# Designing a nanobody against a bacterial antitoxin domain

The nanobody covered a patch of helices and adjoining loops on its target, a bacterial antitoxin Xre/MbcA/ParS-like toxin-binding domain-containing protein. This surface mixed hydrophobic side chains with charges of both signs. Binding was never measured, and every structure and outcome here is a computed prediction.

Target sequence: MLLMDKLEVPHNLPVAEFAKLAGKSRRWIGDEIQARNLLAIVVGNRGQRVPDWHLDSVKHRLIKAVLKHTWDADAWQIYHALSRPNAMLDGRVPVDMVTQENLAEAVRATCLGLEAAYNRFRRSA

Starting nanobody, numbered sequentially along its chain: QVQLVESGGGLVQPRGSLRLSCAASGFTSIPLEMSWYRQAPGKEREMVSTIDIISGSTNYSDSVKGRFTISRDNAKNTVYLHMNSLKPEDTAVYYCNARLFGGNPWGQGTQVTVSS

Modelled complex:
């Protein structure tokens, strides 16, 4: 158990496996990725992966809100913003700390952190 | 590409009402915040009202509290400013502003004139 956690946290699932766990068709998952209701990342030449965060309802709401705000942002940048320490959250990780009660705070901190990184990149160019 | 278009301004009698609209176009993302500002001749632009799109929380300047209401529709790309009990001091160009990823666009403004 602990060894598996070290190897796959979060589990970034193939679309087919995520669809099975979600009780949905592969087509439904594809449509939701296209509509930016689900986050998918491309892992090298292995194809699209869907983080299992989406199986938790509160984490899914966080991800969906971030996706809607950051439509033009790269999927890996969004993934990293969700999964790394955030200064506006006192070093907490958005996807690990989000609750029903603090959802708006987590969304705002994640979006502003991502925007700040984007603005620094544009200024240095 | 991204545009905010205000509408609903005009000439109104004191104690009258108006509803301003701000329609957003060219957006592929939802703003974090949308705001109304105003600028009277010879004065600096000032905040009138703000709505946090994520939480729905609203904020108002002291000069308009209790008289103006900011709201949004379910589509979340249009916000309104409902102005009641209008005074000549409310005469200004009203501007819409959005907090978007990568930018803070402004609309062109709509004139509100409250006759004395």
């Amino acid at each position: 158990m602990l060894l598996m956690d070290k190897l796959e946290v979060p589990h970034n699932l193939p679309v087919a496996e995520f669809a099975k766990l979600a009780g949905k068709s592969r087509r439904w998952i594809g449509d939701e990725i296209q509509a930016r209701n689900l986050l998918a990342i491309v892992v090298g030449n292995r194809g699209q992966r869907v983080p299992d965060w989406h199986l938790d309802s509160v984490k899914h709401r966080l991800i969906k809100a971030v996706l809607k705000h950051t439509w033009d942002a790269d999927a890996w940048q969004i993934y990293h913003a969700l999964s790394r320490p955030n200064a506006m959250l006192d070093g907490r990780v958005p996807v690990d700390m989000v609750t029903q009660e603090n959802l708006a705070e987590a969304v705002r901190a994640t979006c502003l952190g991502l925007e700040a990184a984007y603005n620094r990149f544009r200024r240095s160019a | 590409q991204v545009q905010l278009v205000e509408s609903g301004g005009g000439l109104v009698q004191p104690r009258g009402s108006l509803r301003l609209s701000c329609a957003a176009s060219g957006f592929t993302s939802i703003p974090l915040e949308m705001s109304w500002y105003r600028q009277a001749p010879g004065k600096e632009r000032e905040m009138v009202s703000t709505i946090d799109i994520i939480s729905g929380s609203t904020n108002y300047s002291d000069s308009v509290k209790g008289r103006f209401t900011i709201s949004r529709d379910n589509a979340k790309n249009t916000v309104y400013l409902h102005m009641n009990s209008l005074k000549p001091e409310d005469t200004a160009v009203y501007y819409c502003n959005a907090r978007l990823f990568g930018g803070n666009p402004w609309g062109q403004g709509t004139q509100v004139t409250v006759s004395s």

All three of the nanobody's binding loops touched the target. In CDR1, Thr28, Ser29 and Ile30 lay along target Lys68, His69 and Trp71, while Leu32 met target His69, Cys111 and Leu112. In CDR2, Asp52 formed a salt bridge with target Arg108, and Ile54 rested on target Ala104 and Val107. In CDR3, Arg99 and the Gly102 backbone engaged target Glu115, while Phe101 nestled among target Thr70, Ala73, Leu114, Glu115 and Tyr118. This was the first working design, meaning the best so far, from which each variant was made and against which it was judged.

1. Tyrosine in place of Ile30, glycine in place of Asp52, tyrosine in place of Phe101 and serine in place of Gly102 gave a predicted loss. The variant could not be placed reliably on the target. Glycine cannot keep the salt bridge to target Arg108, but with all three loops altered, no single replacement could be blamed.

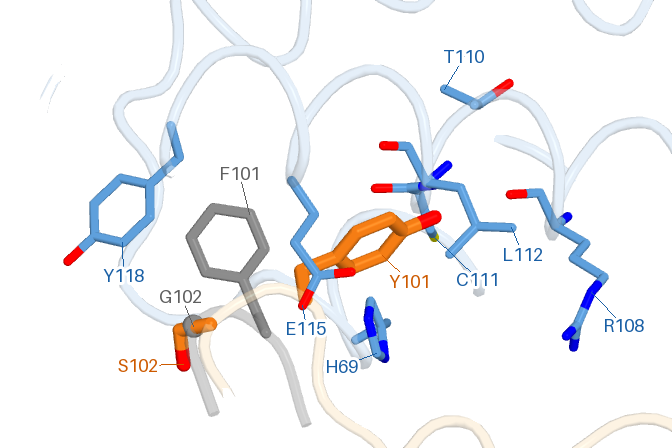
Tyrosine in place of Phe101 and serine in place of Gly102, overlaid on the earlier pose, with old side chains gray, new ones orange and target residues, including Cys111, Glu115 and Tyr118, blue. Here and below, any dashes link polar atoms that lie close in one sampled model; the text counts only contacts that most of the models share.

2. Arginine in place of Gly102 produced a predicted gain. Glycine had offered a backbone hydrogen bond to target Glu115, whereas arginine lay against target Asp72 and Tyr118 and hydrogen-bonded to the Asp72 backbone. Its length and positive charge probably suited this acidic spot. Nanobody Ser29 also gained a hydrogen bond to the backbone of target Trp71. Arg102 entered the working design.

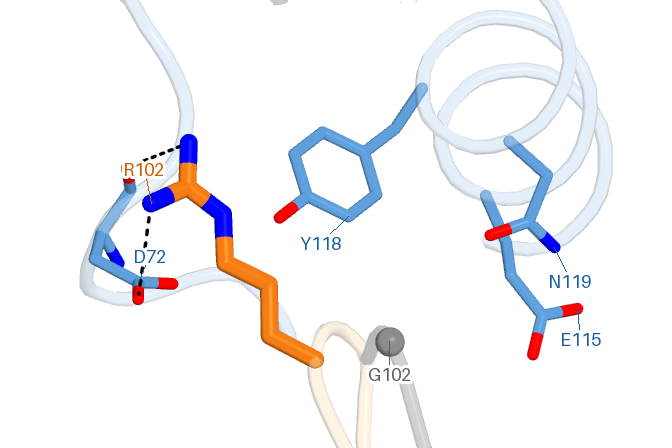
Arginine in place of Gly102, with target Asp72, Glu115 and Tyr118.

3. With arginine in place of Leu100 and glutamine in place of Arg102, there was a large predicted loss. Leu100 had only grazed target Glu115, while Arg102 had engaged target Asp72 and Tyr118. Removing Arg102 was a plausible cause, though the replacements were not separated and the new binding geometry was uncertain.

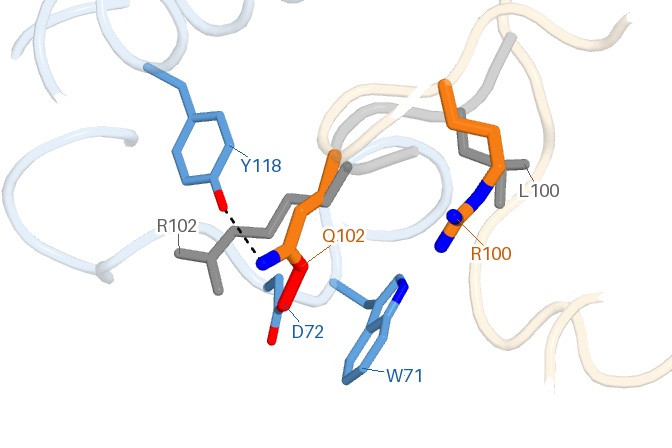
Arginine in place of Leu100 and glutamine in place of Arg102, with target Trp71, Asp72 and Tyr118.

4. Leucine in place of Arg99 led to a predicted loss. A salt bridge with target Glu115 gave way to hydrophobic contact with target Leu112, and nanobody Glu33 gained a salt bridge to target Arg108. However, Phe101 lost touch with target Tyr118, and Arg102 lost its hydrogen bond to target Asp72. In this setting, the new contacts apparently did not repay the old.

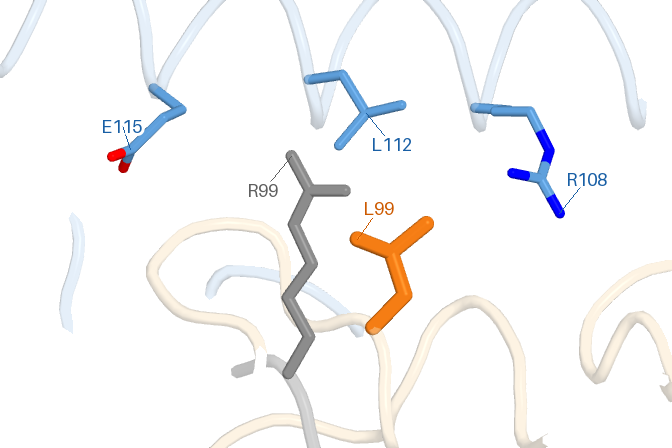
Leucine in place of Arg99, with target Arg108, Leu112 and Glu115.

5. Glycine in place of Ile30 and glutamate in place of Arg102 brought a large predicted loss. No dependable model of the complex emerged. Glycine removed the side chain that had rested on target Lys68 and His69, and glutamate would be expected to repel target Asp72, so either could have contributed.

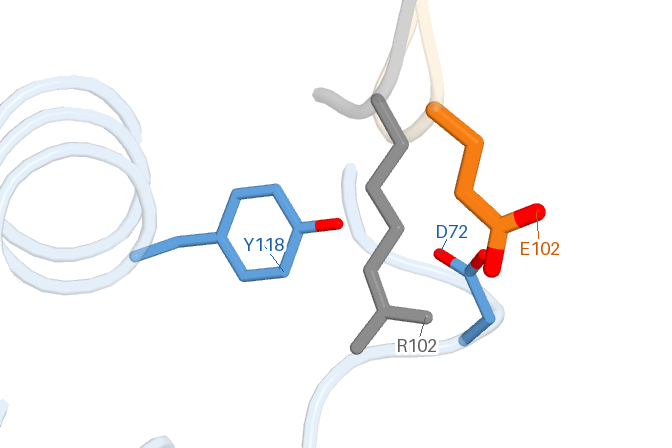
Glutamate in place of Arg102, overlaid on the earlier pose with target Asp72 and Tyr118.

6. For tryptophan in place of Ser29 and glutamine in place of Ile54, the predicted loss was large. Ser29 had bonded to the backbone of target Trp71, and Ile54 had filled a site that included target Ala104, Val107 and Cys111. Bulk at the first site or polarity at the second may have been unwelcome, but the variant's position was too uncertain to tell.

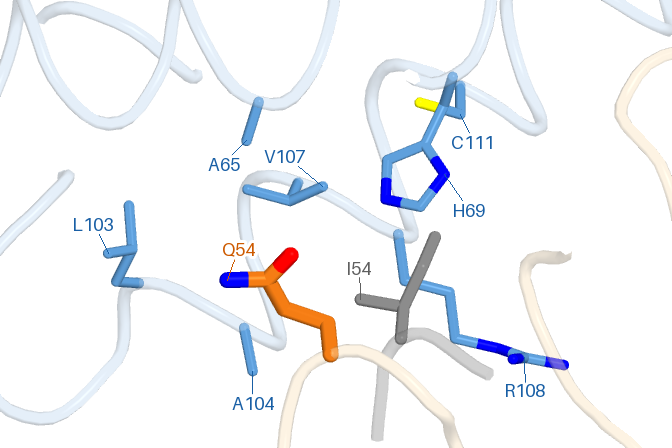
Glutamine in place of Ile54, with target His69, Ala104, Val107, Arg108 and Cys111.

7. Arginine in place of Phe101 caused a large predicted loss. The phenyl ring had spanned target Thr70 and Ala73 on one side and target Leu114, Glu115 and Tyr118 on the other. Without it, the nanobody had no well-defined placement. A flexible, charged side chain was probably a poor substitute for a flat, hydrophobic ring between these segments.

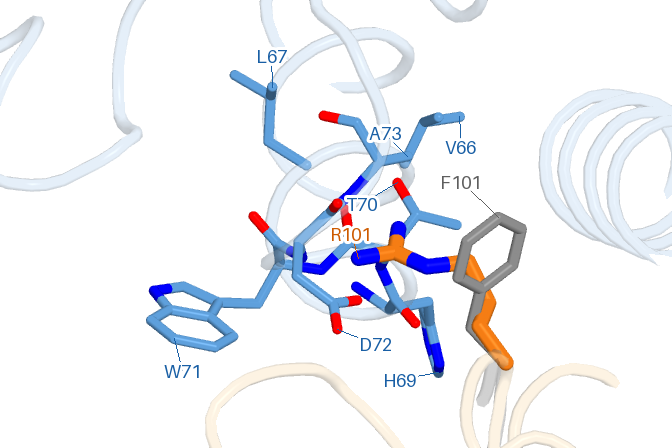
Arginine in place of Phe101, overlaid on the earlier pose with target Thr70, Trp71, Asp72 and Ala73.

8. Aspartate in place of Ser29 resulted in a predicted loss. The aspartate touched target His69 and Trp71 but lacked serine's hydrogen bond to the Trp71 backbone. A hydroxyl can donate a hydrogen bond and a carboxylate cannot, which may explain the difference.

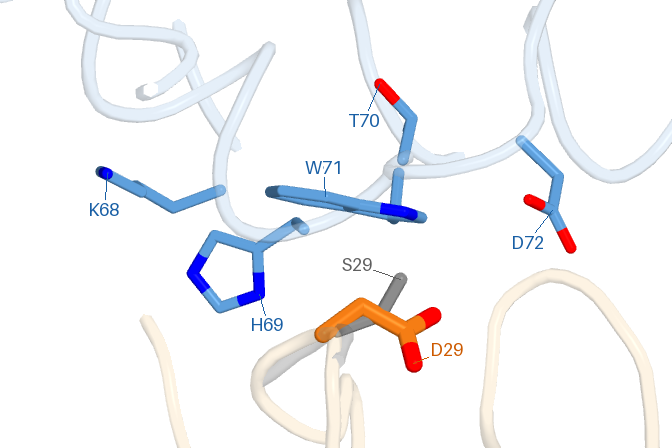
Aspartate in place of Ser29, with target His69, Trp71 and Asp72.

9. Valine in place of Thr28, together with glutamate in place of Asp52, gave a large predicted loss. Thr28 had leaned on target Trp71, and Asp52 had paired with target Arg108. Glutamate keeps the charge but is one carbon longer, which may have spoiled that pairing. The new contacts could not be trusted, and a role for valine remained possible.

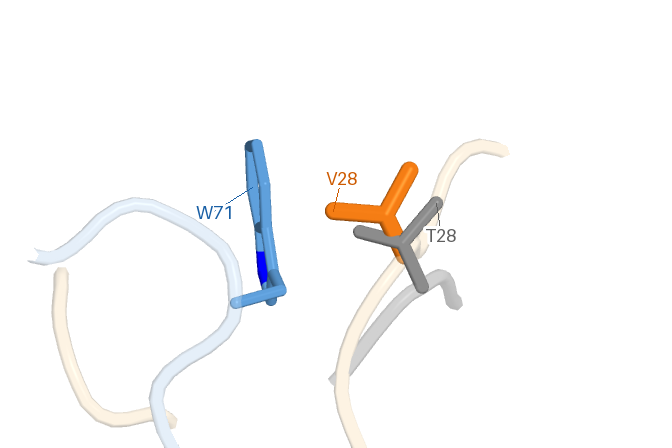
Valine in place of Thr28, with target Trp71.

10. Proline in place of Thr28, glutamate in place of Asp52, valine in place of Ile54 and leucine in place of Arg99 added up to a large predicted loss. The old residues had made contacts from target Trp71 to Val107, along with salt bridges to target Arg108 and Glu115. With no reliable structure for the variant, the contacts could not identify a cause.

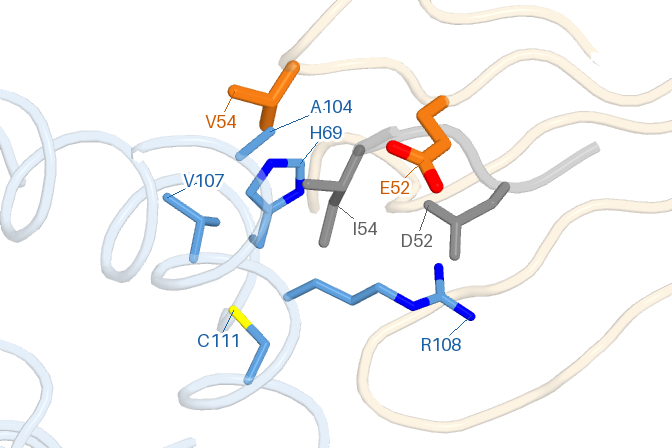
Valine in place of Ile54 and glutamate in place of Asp52, with target Ala104, Val107 and Arg108.

11. Glutamate in place of Asp52 and leucine in place of Arg99 yielded a large predicted loss. The partners of target Arg108 and Glu115 changed together, and the binding arrangement became uncertain. Leucine alone had cost less in variant 4, suggesting that glutamate added to the damage and that length mattered at position 52.

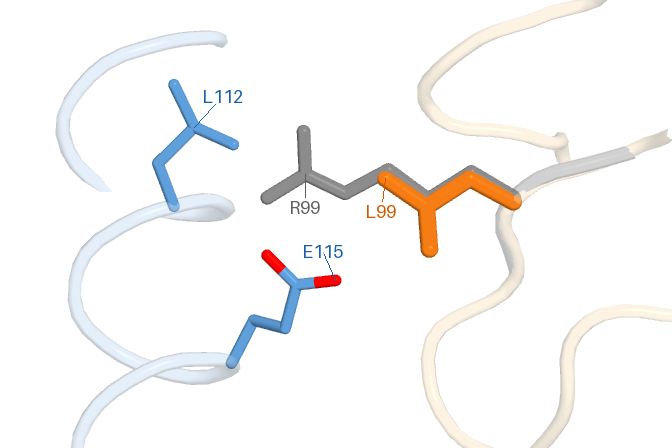
Leucine in place of Arg99, overlaid on the earlier pose with target Leu112 and Glu115.

12. Methionine in place of Ile30, aspartate in place of Ile53, valine in place of Ile54 and leucine in place of Arg99 brought a predicted gain. Ile53 had only brushed target His69, whereas aspartate hydrogen-bonded to it and formed a salt bridge with target Lys68. Met30 kept the backbone hydrogen bond to that lysine, and Val54 sat against target Leu103, Ala104 and Val107. Leu99 again met target Leu112 as Glu33 paired with target Arg108. Since leucine alone had been unfavorable, the new polar contacts of Asp53 were an attractive explanation, though no variant isolated them. All four replacements joined the working design.

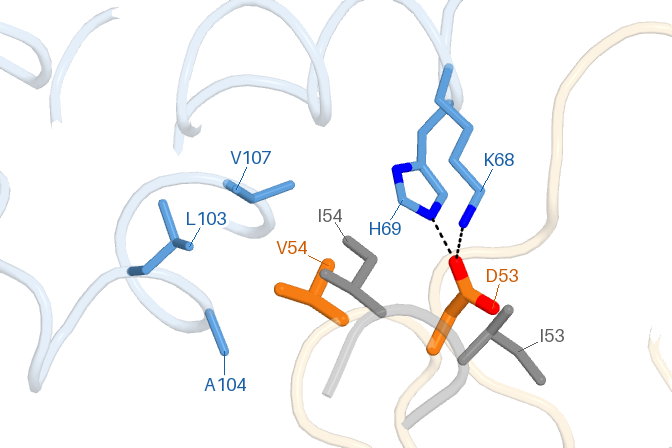
Valine in place of Ile54 and aspartate in place of Ile53, with the earlier nanobody overlaid on the new pose beside target Lys68, His69, Leu103, Ala104 and Val107.

13. With threonine in place of Ser55 and phenylalanine in place of Leu99, a large predicted loss followed. Ser55 had scarcely reached target Ala104, while Leu99 had rested on target Leu112. Both replacements added bulk, so crowding was possible, but the modelled complex was too uncertain to show it.

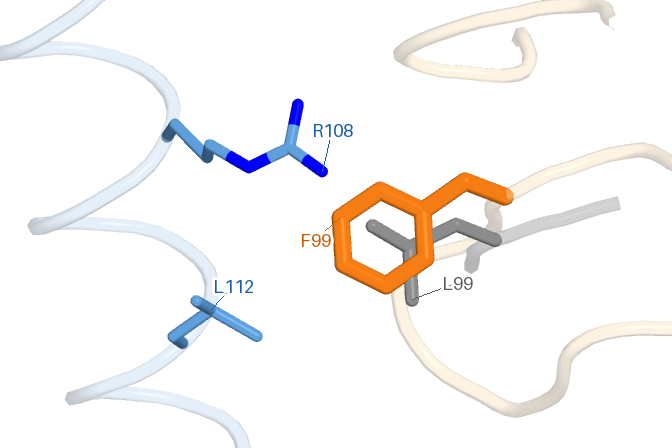
Phenylalanine in place of Leu99, with target Arg108 and Leu112.

14. Glycine in place of Arg102 produced a large predicted loss. In the working design, arginine by now formed a salt bridge with target Asp72, whereas glycine made only glancing contact with target Glu115. Nanobody Ser29 also shifted its hydrogen bond from the backbone of target Trp71 to that of His69. Together with variant 2, this suggested that arginine helped secure the nanobody against this target loop.

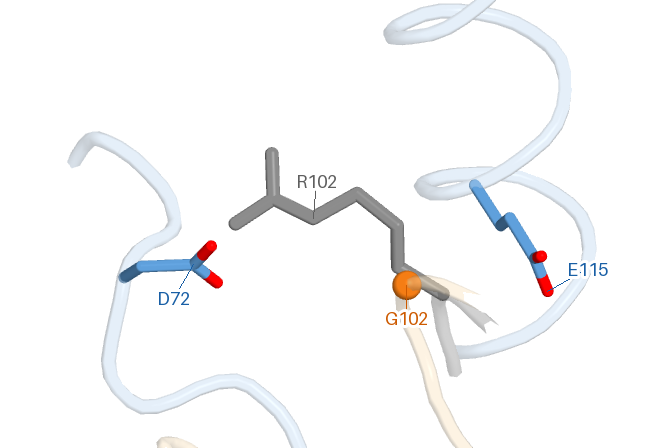
Glycine in place of Arg102, with target Asp72 and Glu115.

15. Arginine in place of both Thr28 and Ser57 gave a predicted gain. Thr28 had come to touch target Trp71 and Asp72 only lightly, whereas Arg28 lay against Trp71, as arginine often does with aromatic rings. Position 57 made no consistent target contact before or after. The contacts therefore pointed to Arg28 without establishing its share, and both replacements were carried forward.

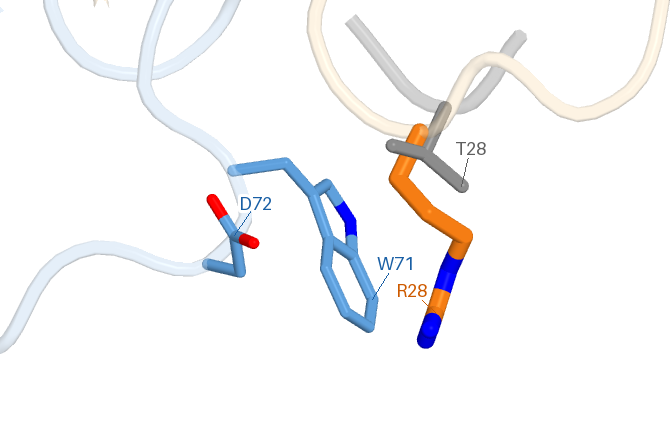
Arginine in place of Thr28, with target Trp71 and Asp72.

16. Valine in place of Ser29, aspartate in place of Glu33, glycine in place of Asp52 and arginine in place of Asp53 led to a large predicted loss. These replacements removed the hydroxyl that had bonded to target Trp71, shortened or removed the acidic partners of target Arg108, and reversed the charge facing target Lys68. Any of them could have mattered, and no trustworthy placement remained to distinguish them.

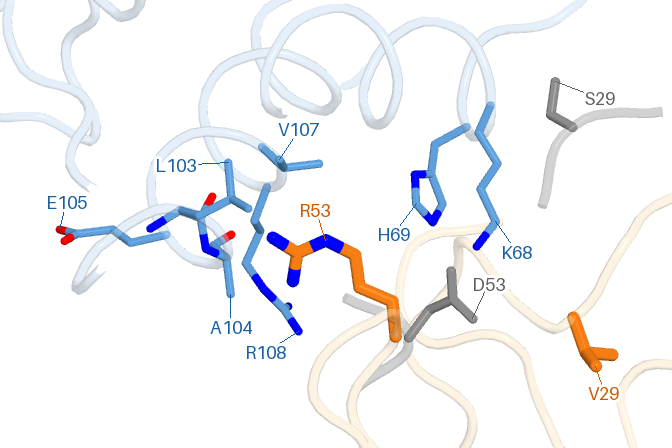
Arginine in place of Asp53 and valine in place of Ser29, overlaid on the earlier pose with target Lys68, His69 and Arg108.

The best design overall was variant 15, a large predicted gain over the start, with a confidently modelled interface. It carried Arg28, Met30, Asp53, Val54, Arg57, Leu99 and Arg102.

Final nanobody: QVQLVESGGGLVQPRGSLRLSCAASGFRSMPLEMSWYRQAPGKEREMVSTIDDVSGRTNYSDSVKGRFTISRDNAKNTVYLHMNSLKPEDTAVYYCNALLFRGNPWGQGTQVTVSS

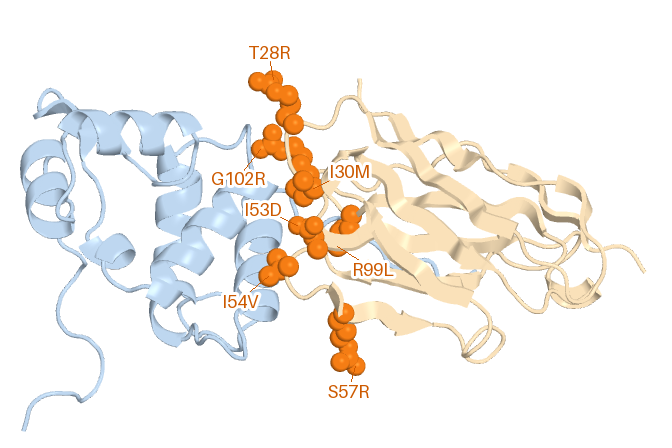
The final complex, with the target pale blue, the nanobody pale orange and side chains that differ from the start as orange spheres.

The predictions favored a binder that combined hydrophobic contact with well-placed charges. Nanobody Phe101 supplied an aromatic ring between target Thr70, Ala73, Cys111 and Leu114. Aliphatic side chains at binder positions 32, 54 and 99 covered the neighboring helical surface, although Leu99 was favored only alongside other replacements. Acidic binder residues answered the target's basic ones, with Glu33 and Asp52 facing Arg108 and Asp53 facing Lys68. Arginine at binder position 102, near target Asp72, had the clearest support from single replacements, although it was not among the final model's main contacts. Along target Lys68 to Trp71, the preferred binder offered a long side chain at 28, a small hydrogen-bond donor at 29 and a hydrophobic residue making a backbone hydrogen bond at 30.

The predictions argued most directly against arginine at binder position 101, glycine at 102 and aspartate at 29. On the weaker evidence of combined replacements, they also disfavored lengthening or removing the Asp52 side chain, reversing the charge at 53 or 102, making 54 polar, and adding bulky rings at 29 or 99.